Shaping a minibinder against a GspH domain

A surface of short strands and loops poses a mixed chemical problem. Its prolines and valines offer nonpolar patches to cover, but between them lie charged side chains, hydroxyls and backbone groups that are costly to bury without a partner. Our target, a general secretion pathway GspH domain-containing protein from an unclassified Vulcanococcus, presents such a surface to a 74-residue helical minibinder. All structures and effects on binding here are a model's predictions, not measurements.

The target sequence: MTVAILGILSGISFVTFTRNWRDERVKAASRETAAWLDEARRIAIQKATPCRIRVDRELRQLSLDPNPNNPSEFCATTLYAPLDLQTRVQNSSELILCSTALVANEDPAITSLSCTTAQDGSSSVVFTPRGTAPTGLLLKFHMPQAGADRCVAVLAPLGQVRSGKATSTGCDFTTAF

The starting binder: GLSEEELELIKKLAERVIKKNRKLLGKRAEKSEKYLNNAPAEQVGMYILAYALYEPLDEDIKKFKEFFYKYLKQ

In silico complex, binder last:
Amino acid sequence: MTVAILGILSGISFVTFTRNWRDERVKAASRETAAWLDEARRIAIQKATPCRIRVDRELRQLSLDPNPNNPSEFCATTLYAPLDLQTRVQNSSELILCSTALVANEDPAITSLSCTTAQDGSSSVVFTPRGTAPTGLLLKFHMPQAGADRCVAVLAPLGQVRSGKATSTGCDFTTAF
Amino acid sequence: GLSEEELELIKKLAERVIKKNRKLLGKRAEKSEKYLNNAPAEQVGMYILAYALYEPLDEDIKKFKEFFYKYLKQ
């Protein structure tokens, strides 16, 4: 009886620790992403030029993306390095990054985005010289065996960057952390 | 601010944006069209700037960028 109880308690503790550790990694990924995007928004304002952001879902990487037709127009700068979530958040390929566009005044609380499997390819969002985002972006961050998925949104059209938690219908941005 | 000719070009380019959004977004384009039809010219111009990043640099976009960046510096 005593040995079996200790075995069960040890197993429960290990599962809880692993889930909490993975949940903290997902939170960190979302916070790093929100901070990175908010700084990109400030750069667009400071340089008075549009900043195009490439979100590479396969690489789990965000970067300033130059305009191939007019490279000097973008706010690309050597001082603003890409965000590589795999190396920053430490845990390899287990982090899944998903995205969908947000049109003007679309509510991310009721915008559906499935994020149980990896998406390939990339998506983009633009911050204007006034820090607005005429079309926004909803991101989800998922890790197997973690807590709730986390969300980052670039709201359209004003360009506010918000972080929050996934719900059954979308993302809730009303709770801090 | 913006001259009558500059406002006409903004309107022309906004119509191009609306057409592209309808093709790409289907029914969801209705919200962006409503926004573009009701927003101040500066905000419509910001939308056009974002659109123009994905388009070849034709004469209308070139003229727009020239005057709109000048306007933004004021």
């Amino acid at each position: 009886m005593t040995v079996a109880i200790l075995g069960i308690l040890s197993g429960i503790s290990f599962v809880t620790f692993t889930r909490n550790w993975r949940d903290e990694r997902v939170k960190a990924a979302s916070r790093e992403t929100a901070a990175w995007l908010d700084e990109a928004r400030r750069i667009a304002i400071q340089k008075a030029t549009p900043c195009r952001i490439r979100v590479d879902r396969e690489l789990r990487q965000l970067s300033l993306d130059p305009n191939p037709n007019n490279p000097s127009e973008f706010c690309a700068t050597t001082l603003y390095a890409p965000l590589d979530l795999q190396t920053r958040v430490q845990n390899s390929s287990e982090l899944i990054l998903c995205s969908t566009a947000l049109v003007a005044n679309e509510d991310p609380a009721i915008t559906s985005l499935s994020c149980t499997t990896a998406q390939d390819g990339s998506s983009s969002v633009v911050f204007t010289p006034r820090g607005t985002a005429p079309t926004g972006l909803l991101l989800k961050f998922h890790m197997p065996q973690a807590g709730a998925d986390r969300c980052v949104a670039v709201l359209a059209p004003l360009g506010q960057v918000r972080s929050g938690k996934a719900t059954s219908t979308g993302c809730d941005f009303t709770t801090a952390f | 601010g913006l001259s009558e000719e500059e406002l006409e070009l903004i309107k022309k380019l906004a119509e191009r944006v609306i057409k592209k959004n309808r093709k790409l977004l289907g029914k969801r384009a209705e919200k962006s069209e409503k926004y573009l039809n009701n927003a101040p010219a500066e905000q419509v111009g910001m939308y056009i700037l974002a659109y123009a990043l994905y388009e070849p640099l034709d004469e209308d976009i070139k003229k727009f960028k020239e005057f709109f960046y000048k306007y933004l510096k004021q």

The first design makes the swaps M46D and L57I. In the binder's third helix, M46 rests against target T128, P129 and R130, while L57, in the following loop, has no lasting contact. The pair is expected to raise affinity. D46 forms a salt bridge with target R130 and a hydrogen bond to T132, and I57 meets target N70. Binder E42 trades its own salt bridge to R130 for a backbone hydrogen bond. A carboxylate plausibly suits this arginine and hydroxyl better than methionine does, though neither swap is tested alone. Both are carried forward.

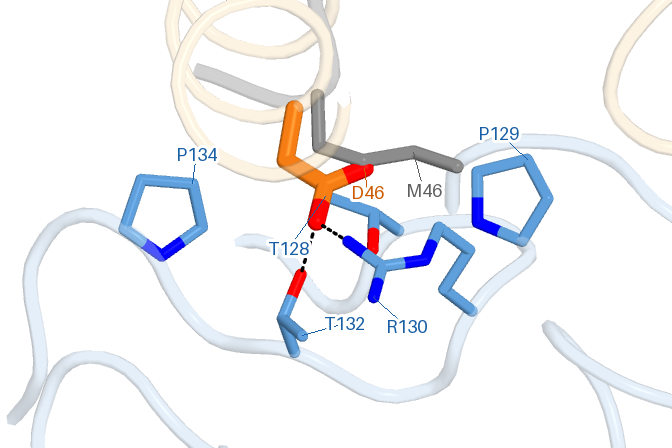
M46D beside target T128, P129, R130, T132 and P134, with the old side chain gray, the new one orange and target residues blue. The close-ups each come from a single predicted structure, whose polar contacts are dashed; the text counts only contacts that most of the models share.

Next come D46G, A50V and I57D. Binder D46 holds target R130 and T132, A50 lies one turn along against target V126 and P134, and I57 touches target N70. This variant shows greatly reduced predicted binding, and the model cannot place it reliably. Glycine removes the salt bridge and tends to loosen a helix, while valine may crowd a space that fits alanine. The swaps are dropped.

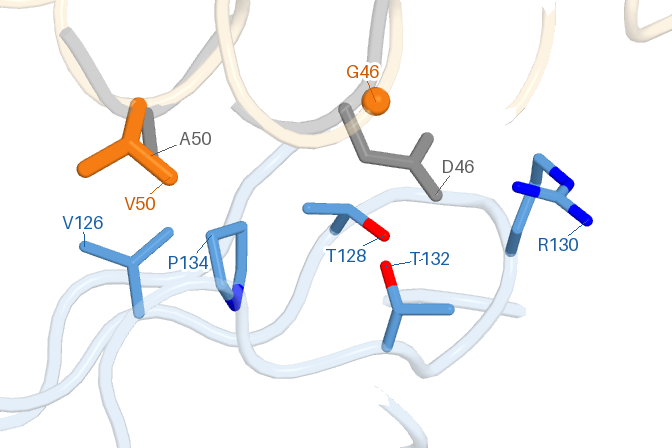
D46G and A50V laid onto the earlier design's pose, near target V126, T128, R130, T132 and P134.

Another design combines Y35R, A52P and Y54R. Y35, in the binder's second helix, covers target A104 and P157. In the third, A52 grazes target N69, and Y54 lies on target R52 and V126 while hydrogen bonding to S124. As far as predicted binding goes, the set is severely detrimental, with no dependable pose. Proline probably disrupts the helix, and an arginine at 54 would face the target's own arginine. None is kept.

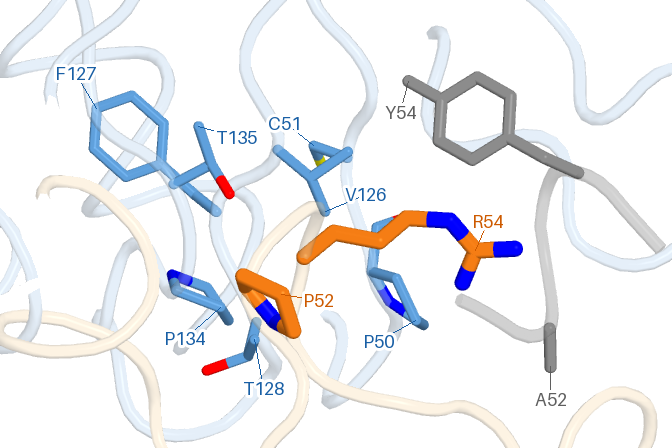
Y54R and A52P laid onto the earlier design's pose, with target P50, V126, F127, T128 and P134 among the residues drawn.

R28L, K31Y and Y69R follow. From the second helix, binder R28 makes a salt bridge with target E106 and a hydrogen bond to the A101 backbone, and K31 leans on target V103. Y69, in the fourth helix, sits on target P50. With these installed, the design is predicted to be a far inferior binder, with no convincing placement. Leucine can make neither of R28's polar interactions, which is one possible cause. The best design so far stands.

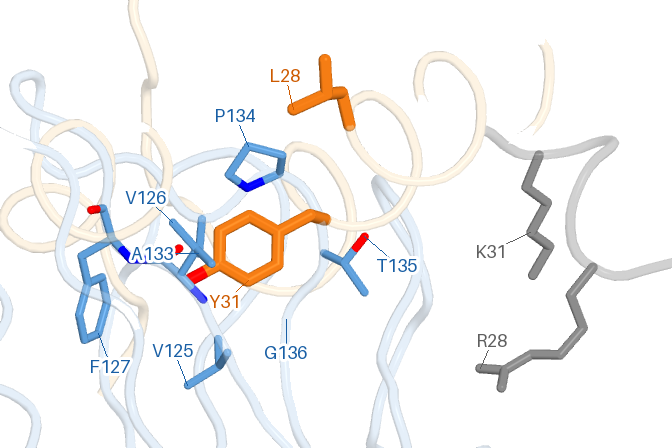
R28L and K31Y laid onto the earlier design's pose, with target V125, V126, F127, P134 and T135 among the residues drawn.

The next swaps are Y54L and I57V. Binder Y54 spans target R52, V126 and S124, and I57 touches target N70. The prediction marks this variant as strongly affinity-lowering, and its pose is uncertain, so it is discarded. Leucine is nonpolar but lacks tyrosine's flat ring and hydroxyl. Since the design with arginine here also fared badly, the ring may matter, although both carried other swaps.

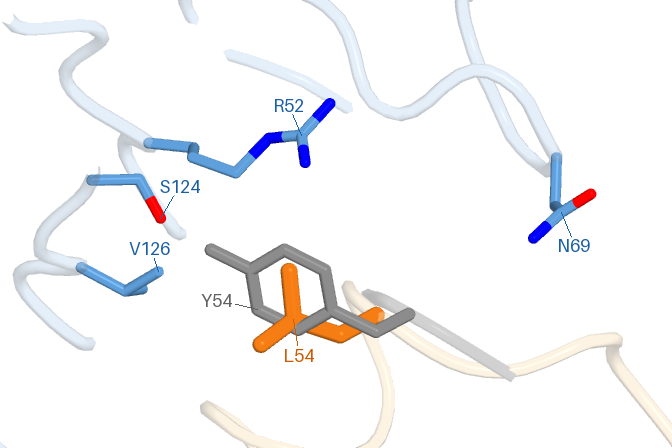
Y54L with target R52, N69, S124 and V126.

Now consider Y47N with K65Q. Y47, in the binder's third helix, lies against target P134 and P157 and hydrogen bonds to the P134 backbone. K65, in the fourth, pairs with target E73. Together the swaps are expected to lower affinity sharply, and no reliable complex emerges. Aromatic rings stack well on prolines, and asparagine is probably too small and polar to substitute. Glutamine also gives up lysine's charge. Both are left behind.

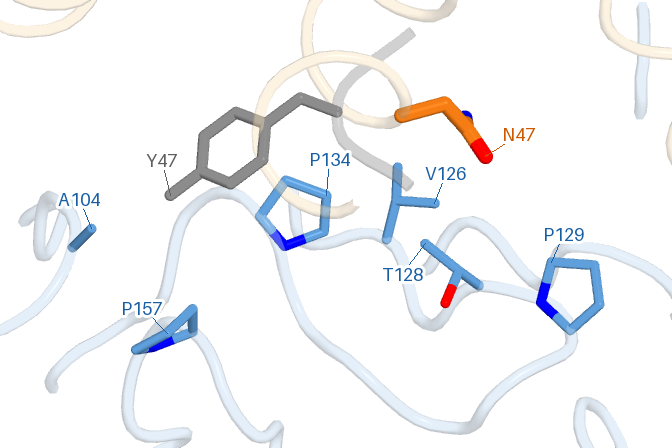
Y47N with target A104, V126, T128, P129, P134 and P157.

P56S and L72D make up the next design. The binder's loop residue P56 only brushes target N69, whereas L72, near the end of the fourth helix, rests on target P129 and R130. The variant shows much weaker modelled binding, without a trustworthy pose, and is dropped. A nearby arginine does not guarantee a home for aspartate, which here would replace a nonpolar cover on proline. Serine may also loosen the loop.

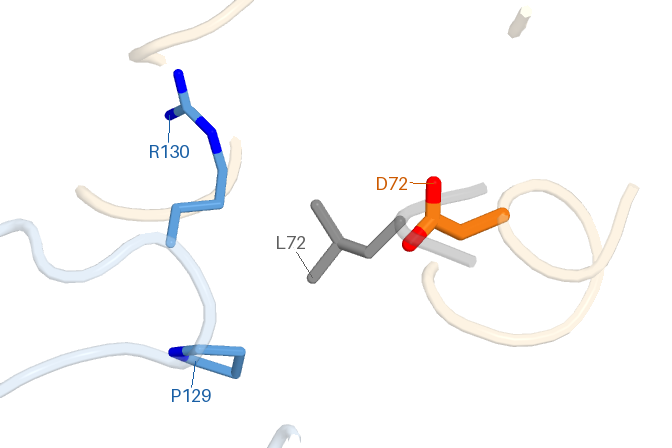
L72D laid onto the earlier design's pose, beside target P129 and R130.

Another design pairs E55I with K65Q. The backbone of binder loop residue E55 hydrogen bonds to target N69, and K65 forms the salt bridge with target E73. For predicted binding, the pair is detrimental and is not kept. I55 merely grazes N69 and Q65 has no lasting contact, so lost polar links are the likely cause. A pose survives, however, suggesting that K65Q alone does not account for the larger loss seen alongside Y47N.

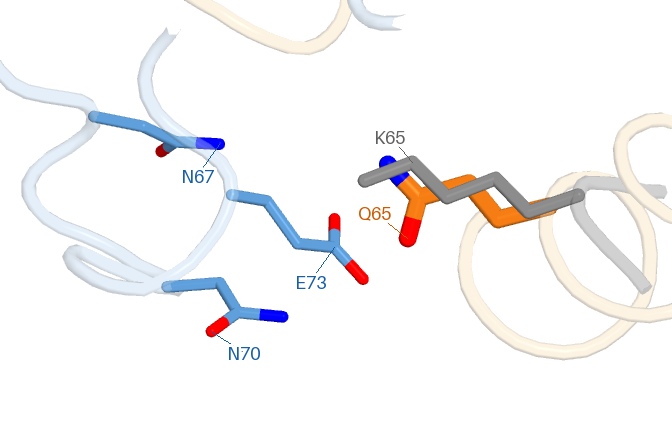
K65Q with target N67, N70 and E73.

Next are N21E, Q43F and L53N. N21, in the binder's first helix, has no stable contact. In the third, Q43 skims target R130, P157 and L158, and L53 sits against target P50, N67 and V126. With these swaps, the design is expected to be a superior binder. E21 hydrogen bonds to target T135, and F43 settles on target T132 and L158. N53 still touches target P50, adding a hydrogen bond to E73 and backbone hydrogen bonds to N67 and N70. Binder Y54 exchanges its bond to target S124 for one to the R52 backbone. The ring seems to cover a patch that glutamine left open, while the amide suits a polar rim. All three are carried forward and share the credit.

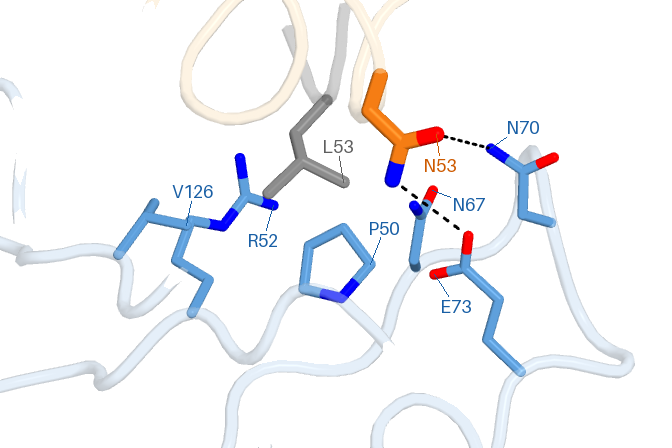
L53N with target P50, R52, N67, N70, E73 and V126.

The following design contains R28L, K31E and E55D. Binder R28 now engages target T100 as well as A101 and E106, K31 touches target V103, and E55 lightly meets target N69. This variant is predicted to be strongly affinity-lowering. The binder shifts position, none of the new residues holds a contact, and E21 loses target T135. Removing positive charges and adding a negative one near target E106 probably destabilizes this edge. The swaps are discarded.

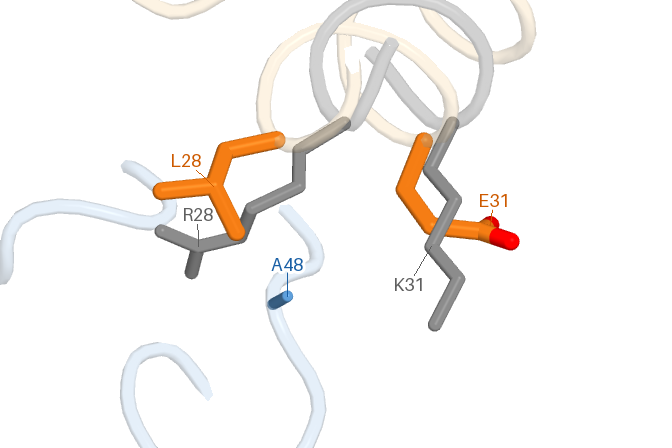
R28L and K31E, with the old binder laid onto the new pose and target A48 drawn.

Then come Y51H and Y69I. Y51, in the binder's third helix, hydrogen bonds to target T135, and Y69 at this stage only skims target P50, E73 and P129. The swaps are expected to leave affinity roughly intact. H51 preserves the hydrogen bond and lies against T135, while I69 grazes target A48. Histidine can apparently do the same polar job, and Y69 has little contact to lose in this setting. The best design so far is unchanged.

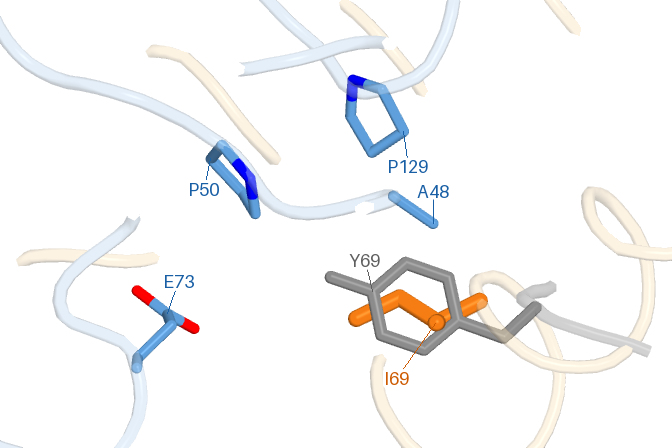
Y69I with target A48, P50, E73 and P129.

A29G and K34D both fall in the binder's second helix, where neither original residue has a lasting target contact. The variant shows improved predicted binding. The new residues make no stable contact either, but binder K31 gains a salt bridge with target E106, Y47 a hydrogen bond to target T135, and F68 a contact with target P129. A small adjustment of the helix could be responsible, though the contacts do not show how. Both swaps are retained.

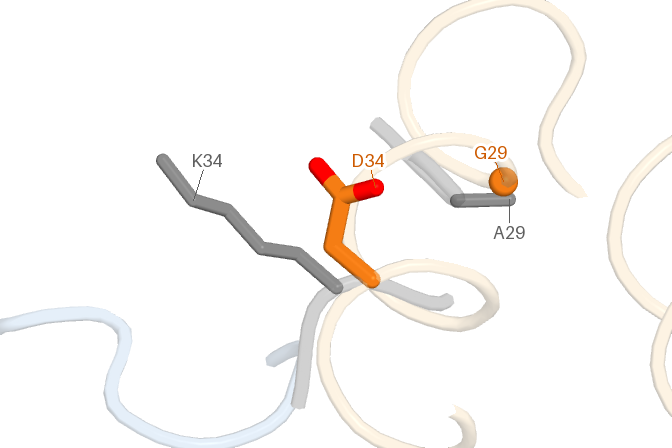
A29G and K34D, with no target residue close enough to be drawn.

The next design has E42Q, L49Y and P56G. In the third helix, binder E42 lies against target R130 and L49 fits against target P50 and P129, while P56 brushes target N69. In the prediction, the set is highly detrimental to binding and yields no settled pose. Tyrosine may be too bulky for the space by the prolines, but the lost charge and more flexible loop could also contribute. None is kept.

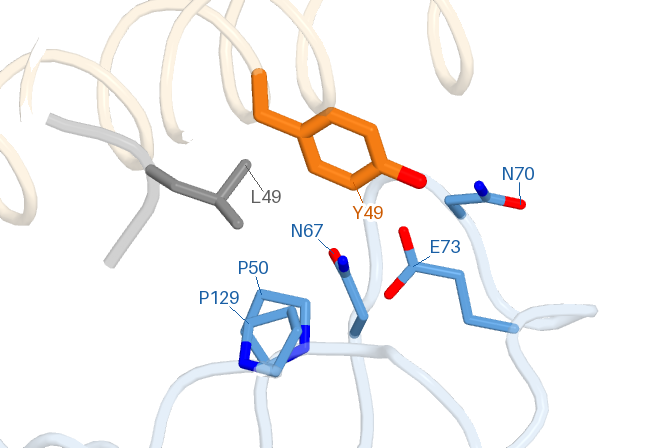
L49Y laid onto the earlier design's pose, with target P50, N67, N70, E73 and P129.

K19E and L25Y alter the binder's first helix, where K19 has no stable contact and L25 just reaches target V103. With these installed, the design is modelled as an inferior binder and is set aside. Y25 covers target A101 and V103, while E19 makes no lasting contact. Binder K31 loses its salt bridge with target E106, and hydrogen bonds from Y47 and Y54 shift or disappear. Added contact at one position evidently need not improve the whole.

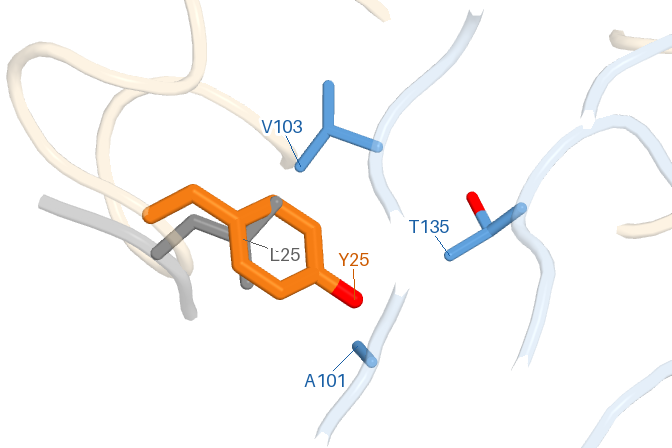
L25Y with target A101, V103 and T135.

Another design joins A14G, L25Y and N53Q. Binder A14, in the first helix, has no stable contact, L25 grazes target V103, and N53 touches target P50 while bonding to N67 and E73. This variant is predicted to be affinity-enhancing, and its swaps are kept. G14 makes no lasting contact, and Y25 again covers target A101 and V103. Q53 hydrogen bonds to target N67 and E73, bonds through its backbone to R52, and touches both P50 and V126. Its extra methylene may combine leucine's nonpolar reach with asparagine's polarity. The K31 salt bridge is lost here too, so that loss hardly explains the previous result. The difference more likely lies with K19E, A14G or N53Q.

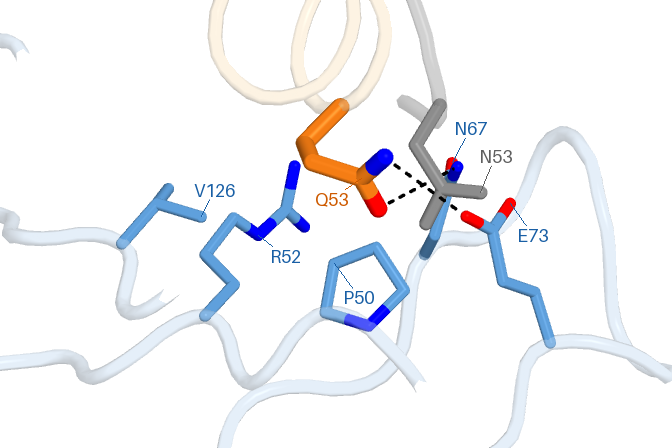
N53Q with target P50, R52, N67, E73 and V126.

R28L is then paired with Y69M. Binder R28 holds target A101 and E106, and Y69 now rests on target P50 and hydrogen bonds to E73. The swaps are expected to lower affinity drastically, leaving no credible pose, and are dropped. Neither replacement can reproduce those polar links. Every design containing R28L fares very badly, whereas one with isoleucine at 69 held level, so suspicion falls mainly on losing the arginine.

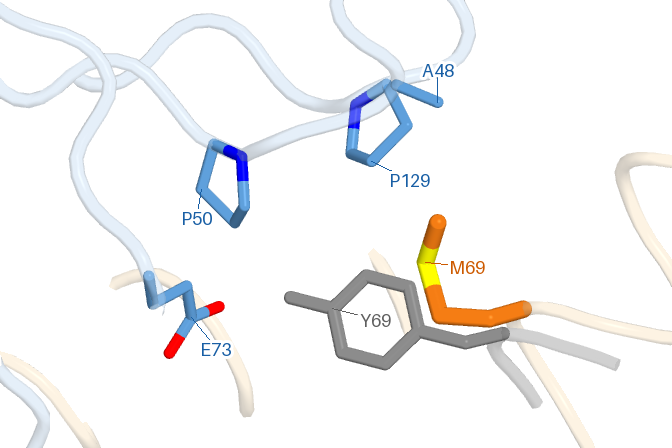
Y69M laid onto the earlier design's pose, with target A48, P50, E73 and P129.

The overall best is the design that added A14G, L25Y and N53Q. It is predicted to bind far better than the start, with a confidently modelled interface, and differs from it by A14G, N21E, L25Y, A29G, K34D, Q43F, M46D, L53Q and L57I.

Its sequence: GLSEEELELIKKLGERVIKKERKLYGKRGEKSEDYLNNAPAEFVGDYILAYAQYEPIDEDIKKFKEFFYKYLKQ

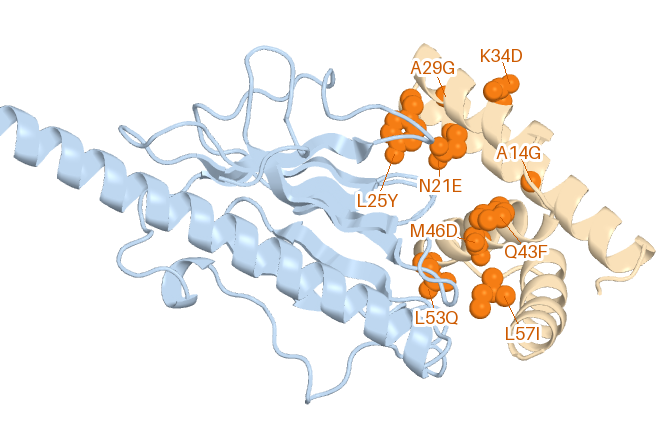
The whole final complex, with the target pale blue, the binder pale orange and side chains that differ from the start as orange spheres.

The predictions favor a binder whose third helix matches nonpolar and polar patches in turn. That means aspartate at 46 for target R130 and T132, aromatic rings at 43, 47 and 54 for target L158, P134 and V126 respectively, leucine at 49 by target P50 and P129, a small residue at 50, and an amide at 53 reaching target N67 and E73. On the flanks, they favor arginine at 28 for target E106, lysine at 65 for target E73, tyrosine at 35 over target P157, and leucine at 72 over target P129. Positions 51 and 69 appear more tolerant.

They disfavor removing those charges, replacing the central tyrosines, crowding positions 49 and 50, putting proline within the third helix, and setting a charge against the target's prolines. Because every swap came with others, these preferences are inferences, firmest where the same pattern recurs across designs.